Design review of a nanobody against a phage ABA sandwich domain protein

The target is a phage ABA sandwich domain-containing protein from the Bacillus cereus group, and the sequence used here may be a single domain of it. The site is largely helical, with adjoining loops, and sets methionines, leucines and aromatic residues beside a strip of charged side chains.

Target sequence: MTNREIDNLVAEKILEWDEKDFAMMALLTGTNPDFSPSTRMQDAELIKIKLSDNFTFELNTKGKDKEAIFWSKDTETGFGGSDETEAMAICLAGLKAVGTDLSEVA

Starting nanobody (VHH) sequence: QVQLQESGGGLVQAGGSLRLSCAVSGIAVSRASMYWYRQAPGKQRELVAIIRTFDIIAYADSAKGRFTISRDNTKNTVYLQMDNLKPEDTAVYYCNAHRRRTDYWGQGTQVTVSS

A model of the two together, with the target as the first chain:
């Protein structure tokens, strides 16, 4: 999946944008929304904030890859994402935490 | 029942300023996408500004640098501060709330900018 595909999934699945939300931002910005959590850490931080009611957050920076985990406050279930960048790792972990099946997205 | 009420329109000379308010009841402005539109006589309605959750903001080119959208979650109110007004800004201004595939509209407030 491309960075833009991940950004769109975050907007849709985590921030709950619908088709009007996407269309109106595209109208004003000319293409995609000015929201890039896969590459921009200030946008990725919004994921942590949005999920903080129901999850705690952990980041492991040892090794080559960054590993982000959202831990359910109600269970001991962790939802992890890994990438060379922290921003993308947070996106992948967040999408899994809200039930997005990334294995079936091309 | 969701209701939106615009206020703050009026007559102003070119170069002047106005602040529009959109008071909302029935939904929280912090949980909706909030929009300002305008429609001048004989023209199509146009989008002016957006403020989303987490203060994700965008402006039409005609508004950039002159208009500022904001909200006050305590008062459940969205604002449009309009500075350096031009006769071309003359229009009815509408507030819109969008949430869960549903749109709610105010009745609009007239802004008239004289030269």
């Amino acid at each position: 999946m491309t960075n833009r595909e991940i950004d769109n999934l975050v907007a849709e699945k985590i921030l709950e944008w619908d088709e009007k939300d996407f269309a109106m931002m595209a109208l004003l910005t000319g293409t995609n929304p000015d929201f890039s959590p896969s590459t921009r850490m200030q946008d990725a931080e919004l994921i942590k904030i949005k999920l903080s009611d129901n999850f705690t957050f952990e980041l492991n920076t040892k090794g080559k890859d960054k590993e982000a985990i959202f831990w359910s406050k109600d269970t001991e279930t962790g939802f992890g994402g890994s990438d060379e960048t922290e921003a993308m790792a947070i996106c992948l972990a967040g999408l899994k935490a809200v039930g997005t099946d990334l294995s079936e997205v091309a | 029942q969701v209701q939106l009420q615009e206020s703050g329109g009026g007559l102003v000379q070119a170069g002047g300023s106005l602040r529009l308010s959109c008071a909302v009841s029935g939904i929280a402005v912090s949980r909706a996408s909030m929009y300002w539109y305008r429609q001048a006589p004989g023209k199509q309605r146009e989008l002016v500004a957006i403020i989303r959750t987490f203060d994700i903001i965008a402006y039409a080119d005609s508004a950039k640098g002159r208009f500022t959208i904001s909200r006050d979650n305590t008062k459940n109110t969205v604002y449009l501060q309009m500075d350096n007004l031009k006769p071309e800004d003359t229009a009815v201004y509408y507030c819109n709330a969008h949430r869960r595939r549903t749109d709610y509209w105010g009745q609009g407030t007239q802004v008239t900018v004289s030269s």

All structures and binding effects described here are computed, not measured. Residues are numbered sequentially along each chain, not by an antibody scheme.

In the starting model, the binder's CDR2 residues I50, R52, F54, I56 and A58, with framework residue L47, cover the hydrophobic part of the site. S33 and Y35 in CDR1 hydrogen bond to target D21, while CDR3 meets target D18, E19 and K20. Each candidate is made from the incumbent, the best design so far, and compared with it.

The likely effect of I50V with F54A is that binding gets neither stronger nor weaker. Binder I50 rests on target M24, M25 and L28, and binder F54 on target L15, L46 and K50. The smaller valine and alanine only graze target L28 and L46, respectively. The contacts do not explain why losing so much packing costs so little. The starting design remains the incumbent.

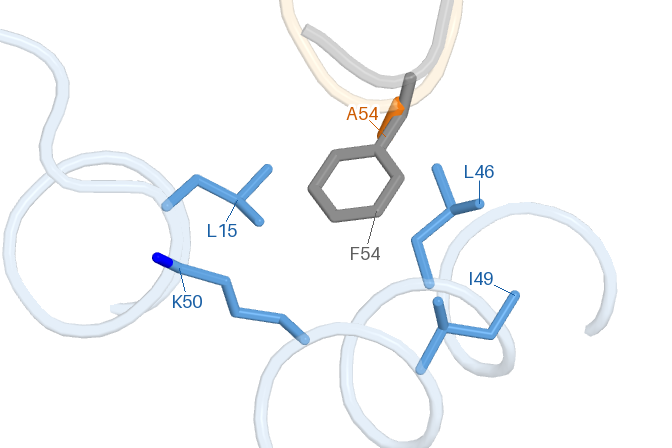
F54A beside target L15, L46, I49 and K50, with the old side chain in gray, the new one in orange and target residues in blue. Dashes in these pictures mark polar contacts in a single prediction; some don't hold up in repeat predictions, and the text doesn't count them.

In the presence of Y35F and R101L, modelled binding appears diminished. Binder Y35 lies against target K20 and M24 and hydrogen bonds to D21, while binder R101 makes a backbone hydrogen bond to target D18 and a salt bridge to E19. The swaps remove a hydroxyl and a positive charge, but the candidate cannot be placed reliably on the target, and this pairing does not separate their effects. It is dropped.

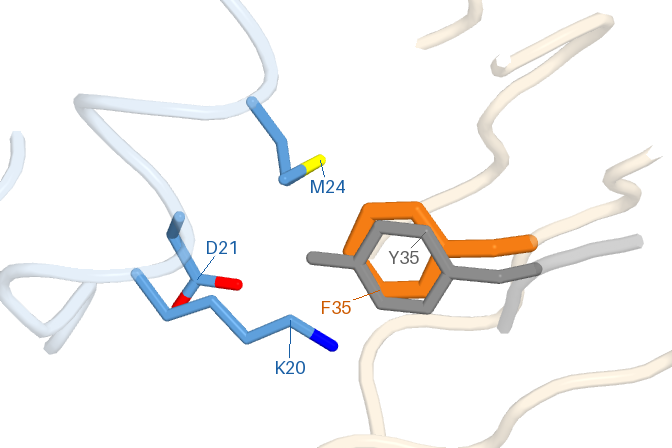
Y35F with target K20, D21 and M24.

In the computational screen, S33Y with Y35W is predicted to weaken binding. Both original side chains hydrogen bond to target D21. Larger rings side by side may crowd that aspartate, though there is no dependable model of the complex to confirm it. Neither swap is kept.

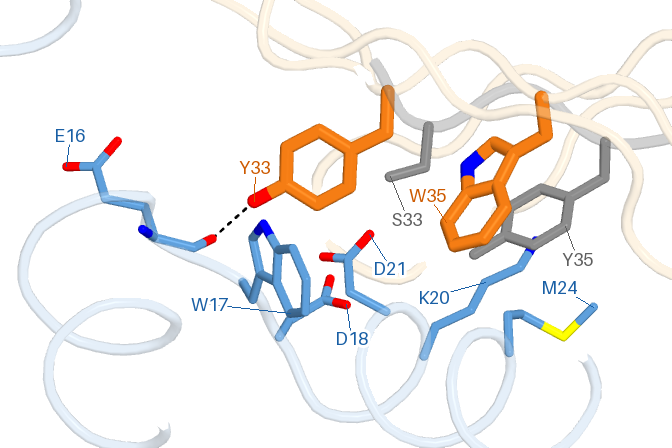
S33Y and Y35W among target E16, W17, D18, K20, D21 and M24.

The D103G variant is expected to be a weaker binder than the incumbent. Binder D103 lies against target K20 and forms a salt bridge with it. Glycine gives up that charge pairing and may also loosen CDR3. The candidate's position on the target is uncertain, and the aspartate stays.

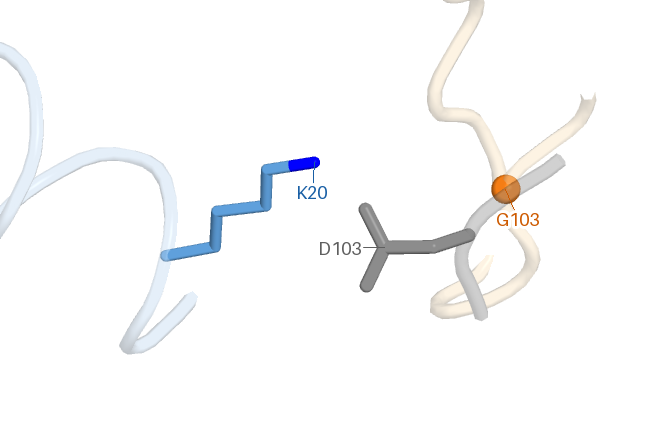
D103G next to target K20.

The model says D103I weakens the interface, again without settling on a binding geometry. Isoleucine has bulk to offer the hydrocarbon stem of target K20, but no charge for its tip. Since glycine and isoleucine both fall short, the carboxylate is probably what matters, and binder D103 is retained.

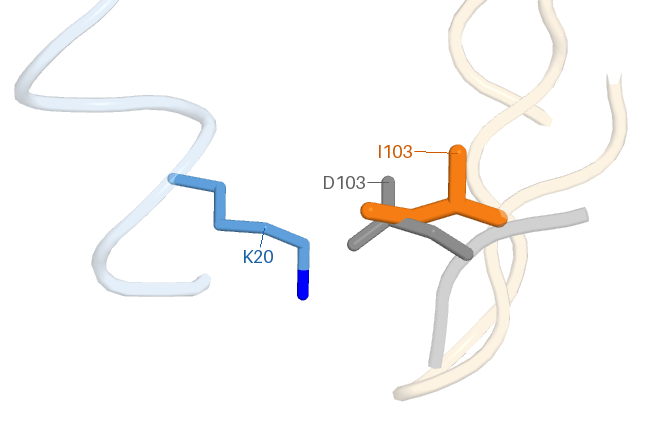
D103I next to target K20.

The likely effect of F54R is that binding gets weaker. The binder's phenyl ring sits among target L15, L46 and K50, where arginine would bring a positive charge near leucines and a lysine. Alanine was tolerated here alongside I50V, so an ill-suited charge is a more plausible cause than loss of the ring, although no trustworthy complex emerges. The swap is dropped.

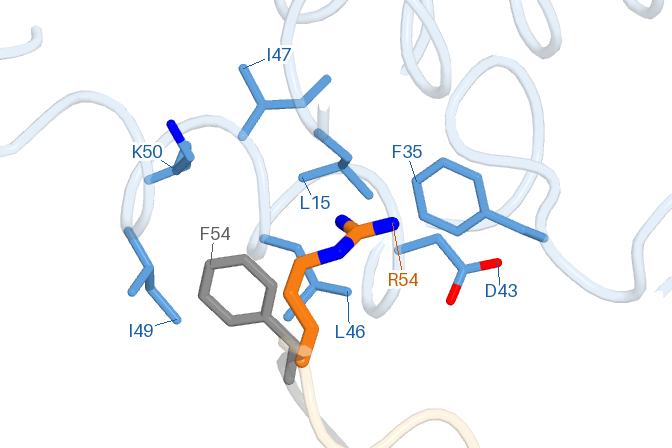
F54R, laid onto the earlier design's pose, with nearby target residues including L15, L46 and K50.

With T53Q present, predicted binding appears enhanced. Binder T53 has no consistent contact with the target, whereas the longer glutamine just reaches target L15 and K50. A polar amide may suit this edge of the hydrophobic patch, but such light contact explains the gain only in part. T53Q is carried forward in the new incumbent.

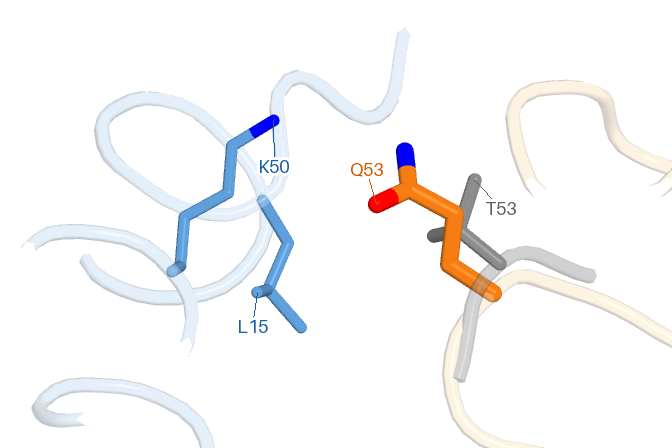
T53Q near target L15 and K50.

The screen predicts that I56P weakens binding. In the incumbent, binder I56 nestles against target W17, F35 and L46. Proline has less reach and constrains the backbone, so it could both uncover this patch and distort CDR2. The new arrangement is unresolved, and isoleucine stays.

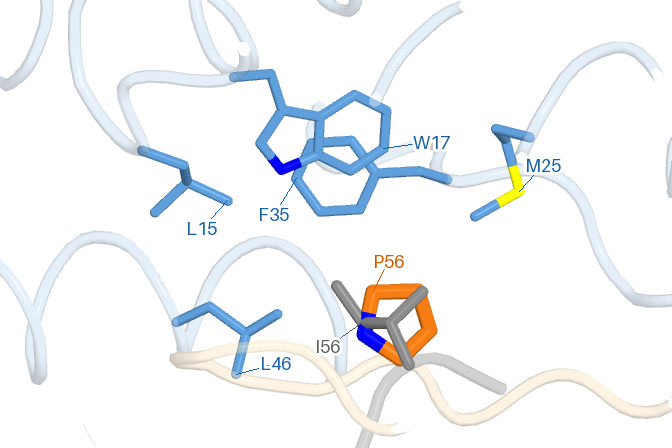
I56P with target L15, W17, M25, F35 and L46.

The variant carrying I56K and A58L is predicted to bind more weakly than the incumbent. Binder K56 trades packing against target W17, F35 and L46 for a hydrogen bond to the D34 backbone and a salt bridge with D43. Binder L58 keeps the alanine's contact with target L28 but loses M25. Elsewhere, binder Q53 gains a hydrogen bond to the target L15 backbone, while binder L47 and D103 lose their packing against target M24 and K20, respectively. The new polar links apparently do not repay the lost hydrophobic contact, and the pair is discarded.

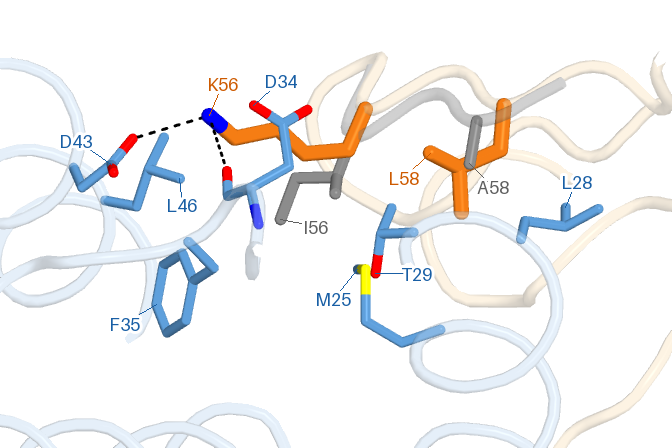
I56K and A58L with target residues including M25, L28, D34, F35 and D43.

According to the model, S33G with R101Q leaves the interface about as strong as before. Glycine loses the serine's hydrogen bond to target D21, and binder R52 loses its bond to that residue's backbone. Binder Q101 keeps the backbone hydrogen bond to target D18 and adds packing there, while binder Q53 bonds to the backbone of target L15. Gains and losses may cancel, or each may be minor. The incumbent stands.

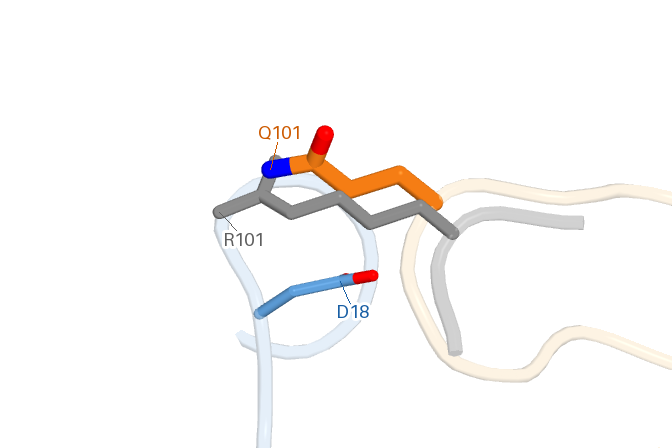
R101Q beside target D18.

Binding likely gets weaker with Y35R. The binder's tyrosine ring lies across target K20 and M24, with its hydroxyl on D21. Arginine could in principle pair with that aspartate, but it gives up the ring and brings a like charge toward the lysine. No convincing bound arrangement is found, and tyrosine remains.

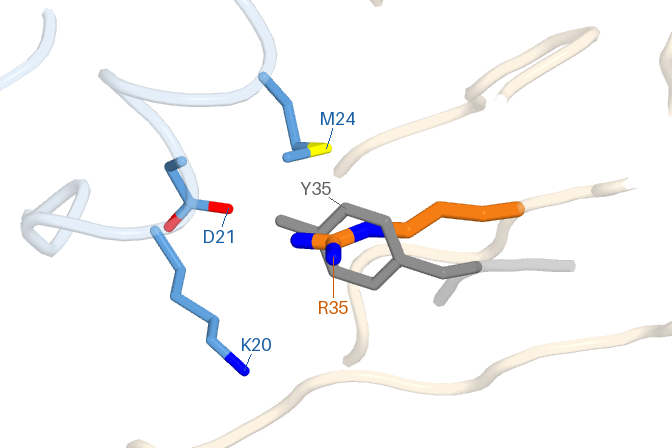
Y35R with target K20, D21 and M24.

In the presence of R100K, computed binding appears unaffected. Arginine and lysine both only brush target D18, and the positive charge is preserved, which fits the lack of change. The swap is not adopted.

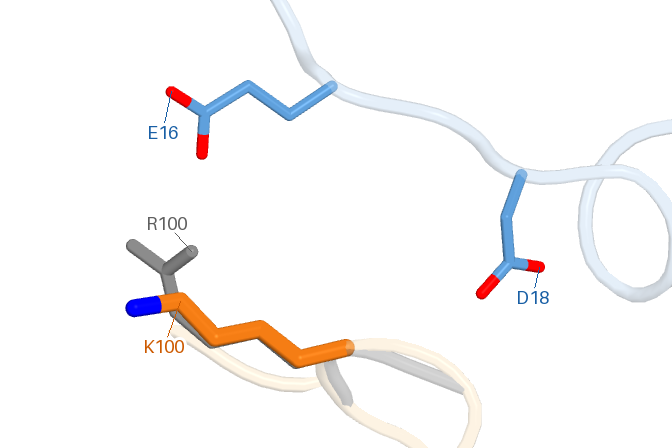
R100K near target E16 and D18.

In the screen, Q53L is predicted to weaken binding. Binder Q53 lightly touches target L15 and K50, while leucine keeps only a glancing contact with the lysine. With both threonine and leucine behind glutamine, this position seems to reward reach combined with a polar tip. Glutamine is retained.

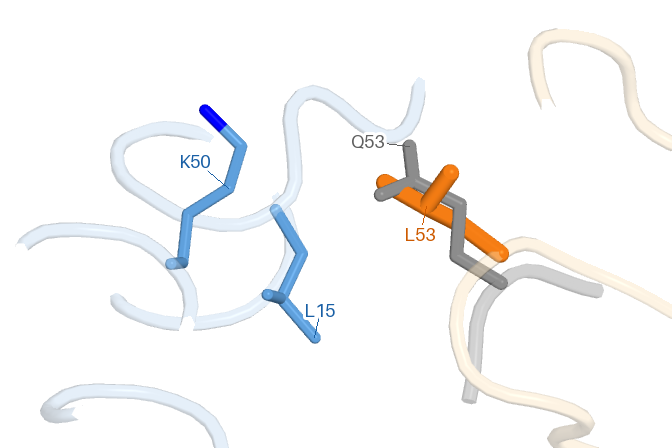
Q53L near target L15 and K50.

The R52F variant is predicted to be a far stronger binder than the incumbent. Binder R52 lies against target W17, D21 and M25, forming a salt bridge with D21 and a hydrogen bond to its backbone. Phenylalanine gives up those polar links but packs against the same residues, and binder Q53 gains a hydrogen bond to target K50. A rigid nonpolar ring probably suits the tryptophan and methionine better, and avoids the cost of stripping water from a charge. This candidate becomes the incumbent.

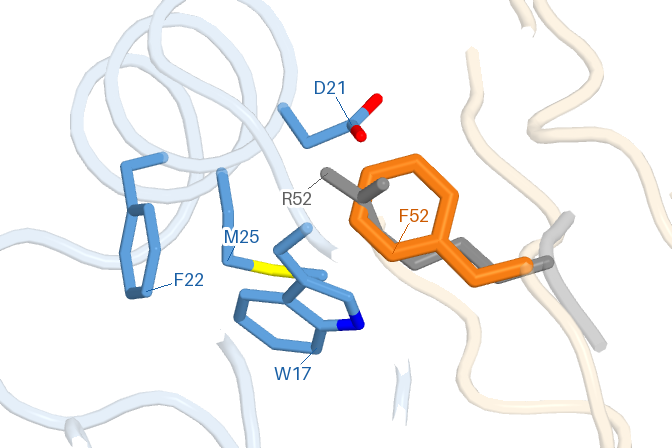
R52F among target W17, D21, F22 and M25.

The model says Y59S leaves the interface intact. Tyrosine and serine alike only skim target L28, which suggests that the ring adds little at this peripheral position. The incumbent keeps Y59.

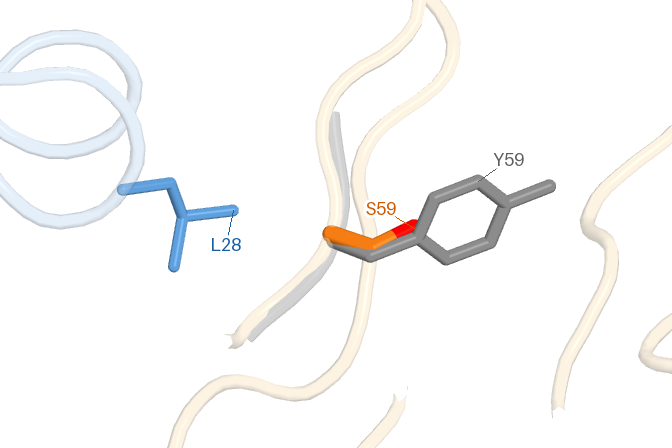
Y59S beside target L28.

The likely effect of R31I with A32L is that binding gets stronger. Neither CDR1 position has a lasting contact with the target before or after. The differences appear in CDR3, where binder R99 and R100 gain salt bridges to target E16, and binder D103 loses its packing against target K20 while keeping the salt bridge. The benefit may be indirect, through a shift in the loops, and cannot be assigned to either swap alone. Both are carried forward.

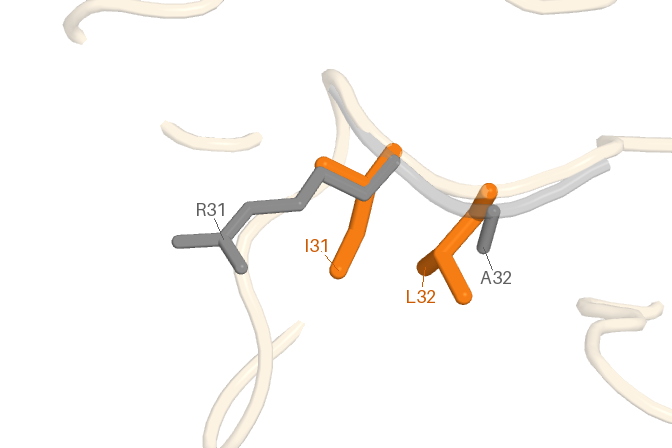
R31I and A32L, with no target residue close enough to be drawn.

In the presence of A58V, modelled binding appears greatly diminished. Binder A58 fits against target M25 and L28, and valine extends that contact to T29. Binder I56 gains packing against target L46, but binder I50 loses its contact with target M25. A branched side chain may wedge this close-fitting region out of place despite the added contacts, a reading consistent with the earlier candidate containing A58L. Alanine stays.

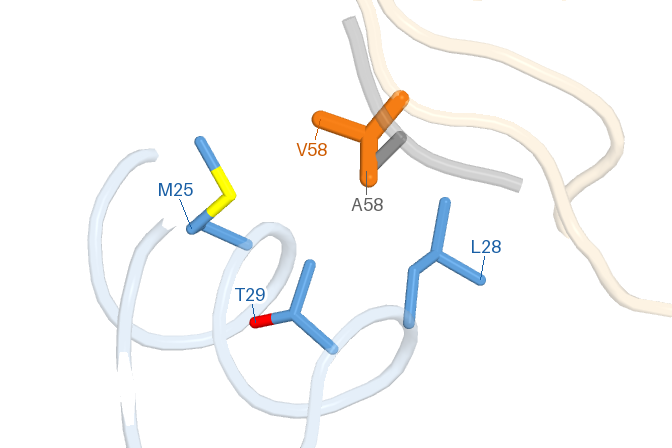
A58V against target M25, L28 and T29.

The screen predicts that N96R weakens binding sharply. Binder N96 hydrogen bonds to target K20, whereas arginine puts a positive charge close to that lysine. Binder Y35 also loses packing against target K20, binder I50 against target M24, and binder Q53 loses its hydrogen bond to the target L15 backbone. Repulsion and added bulk probably unsettle the wider interface. The swap is rejected.

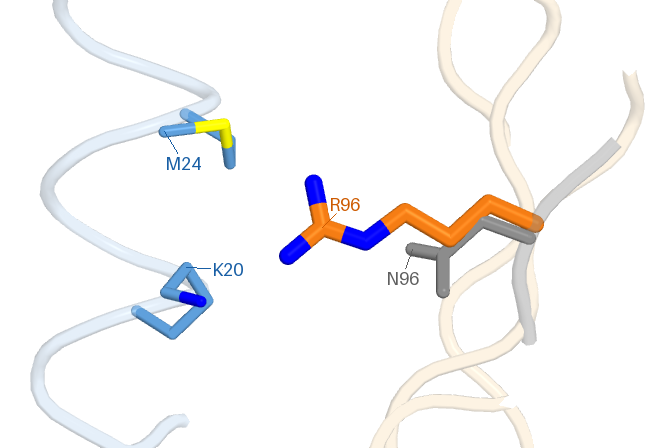
N96R with target K20 and M24.

The Y35F variant is expected to bind about as well as the incumbent. Phenylalanine preserves the packing against target K20 and M24 and loses the hydrogen bond to D21, so the ring seems to matter more than the hydroxyl. This casts suspicion on R101L in the earlier pairing, although the binder has changed since then. The incumbent is unchanged.

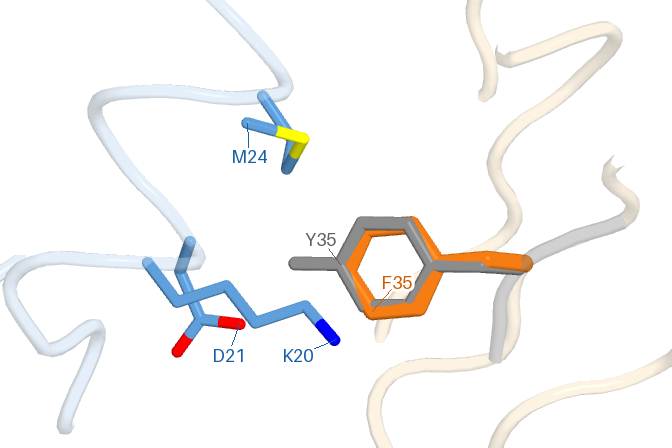
Y35F alongside target K20, D21 and M24.

The best design overall carries R31I, A32L, R52F and T53Q. It is predicted to bind far better than the starting nanobody, and its interface is modelled with confidence.

Final sequence: QVQLQESGGGLVQAGGSLRLSCAVSGIAVSILSMYWYRQAPGKQRELVAIIFQFDIIAYADSAKGRFTISRDNTKNTVYLQMDNLKPEDTAVYYCNAHRRRTDYWGQGTQVTVSS

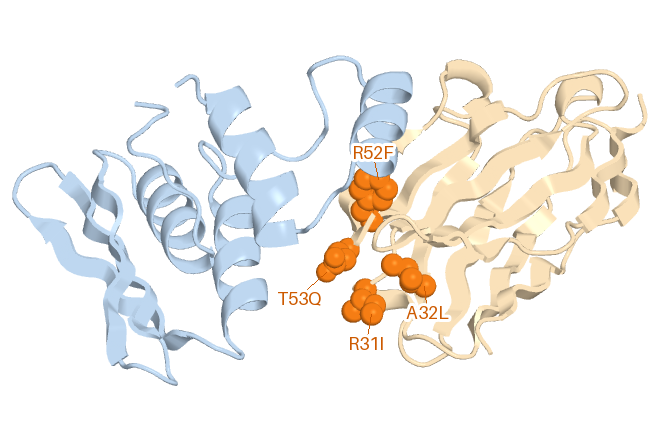
The final complex, with the target in pale blue, the binder in pale orange and the side chains that differ from the start as orange spheres.

The predictions favor a binder that covers the target's hydrophobic surface with well-fitted nonpolar side chains. The clearest preference is phenylalanine over arginine at binder position 52, against target W17 and M25, even at the price of a salt bridge. Binder L47, I50, F54 and I56 complete that cover, though smaller residues at 50 and 54 are tolerated together. Position 58 does best as alanine, and position 53 as glutamine, whose final contacts are hydrogen bonds to target K50 and the L15 backbone. The binder's I31 and L32 help as a pair without steady contacts of their own.

Around target K20, the predictions favor tyrosine or phenylalanine at binder position 35, asparagine at 96 and aspartate at 103. Binder H98 and the backbone at 101 hold target D18, and binder R99 and R100 pair with target E16, while position 59 appears permissive. The changes to avoid in the binder are arginine at 35, 54 or 96, loss of the acid at 103, leucine at 53, proline and possibly lysine at 56, and extra bulk at 58.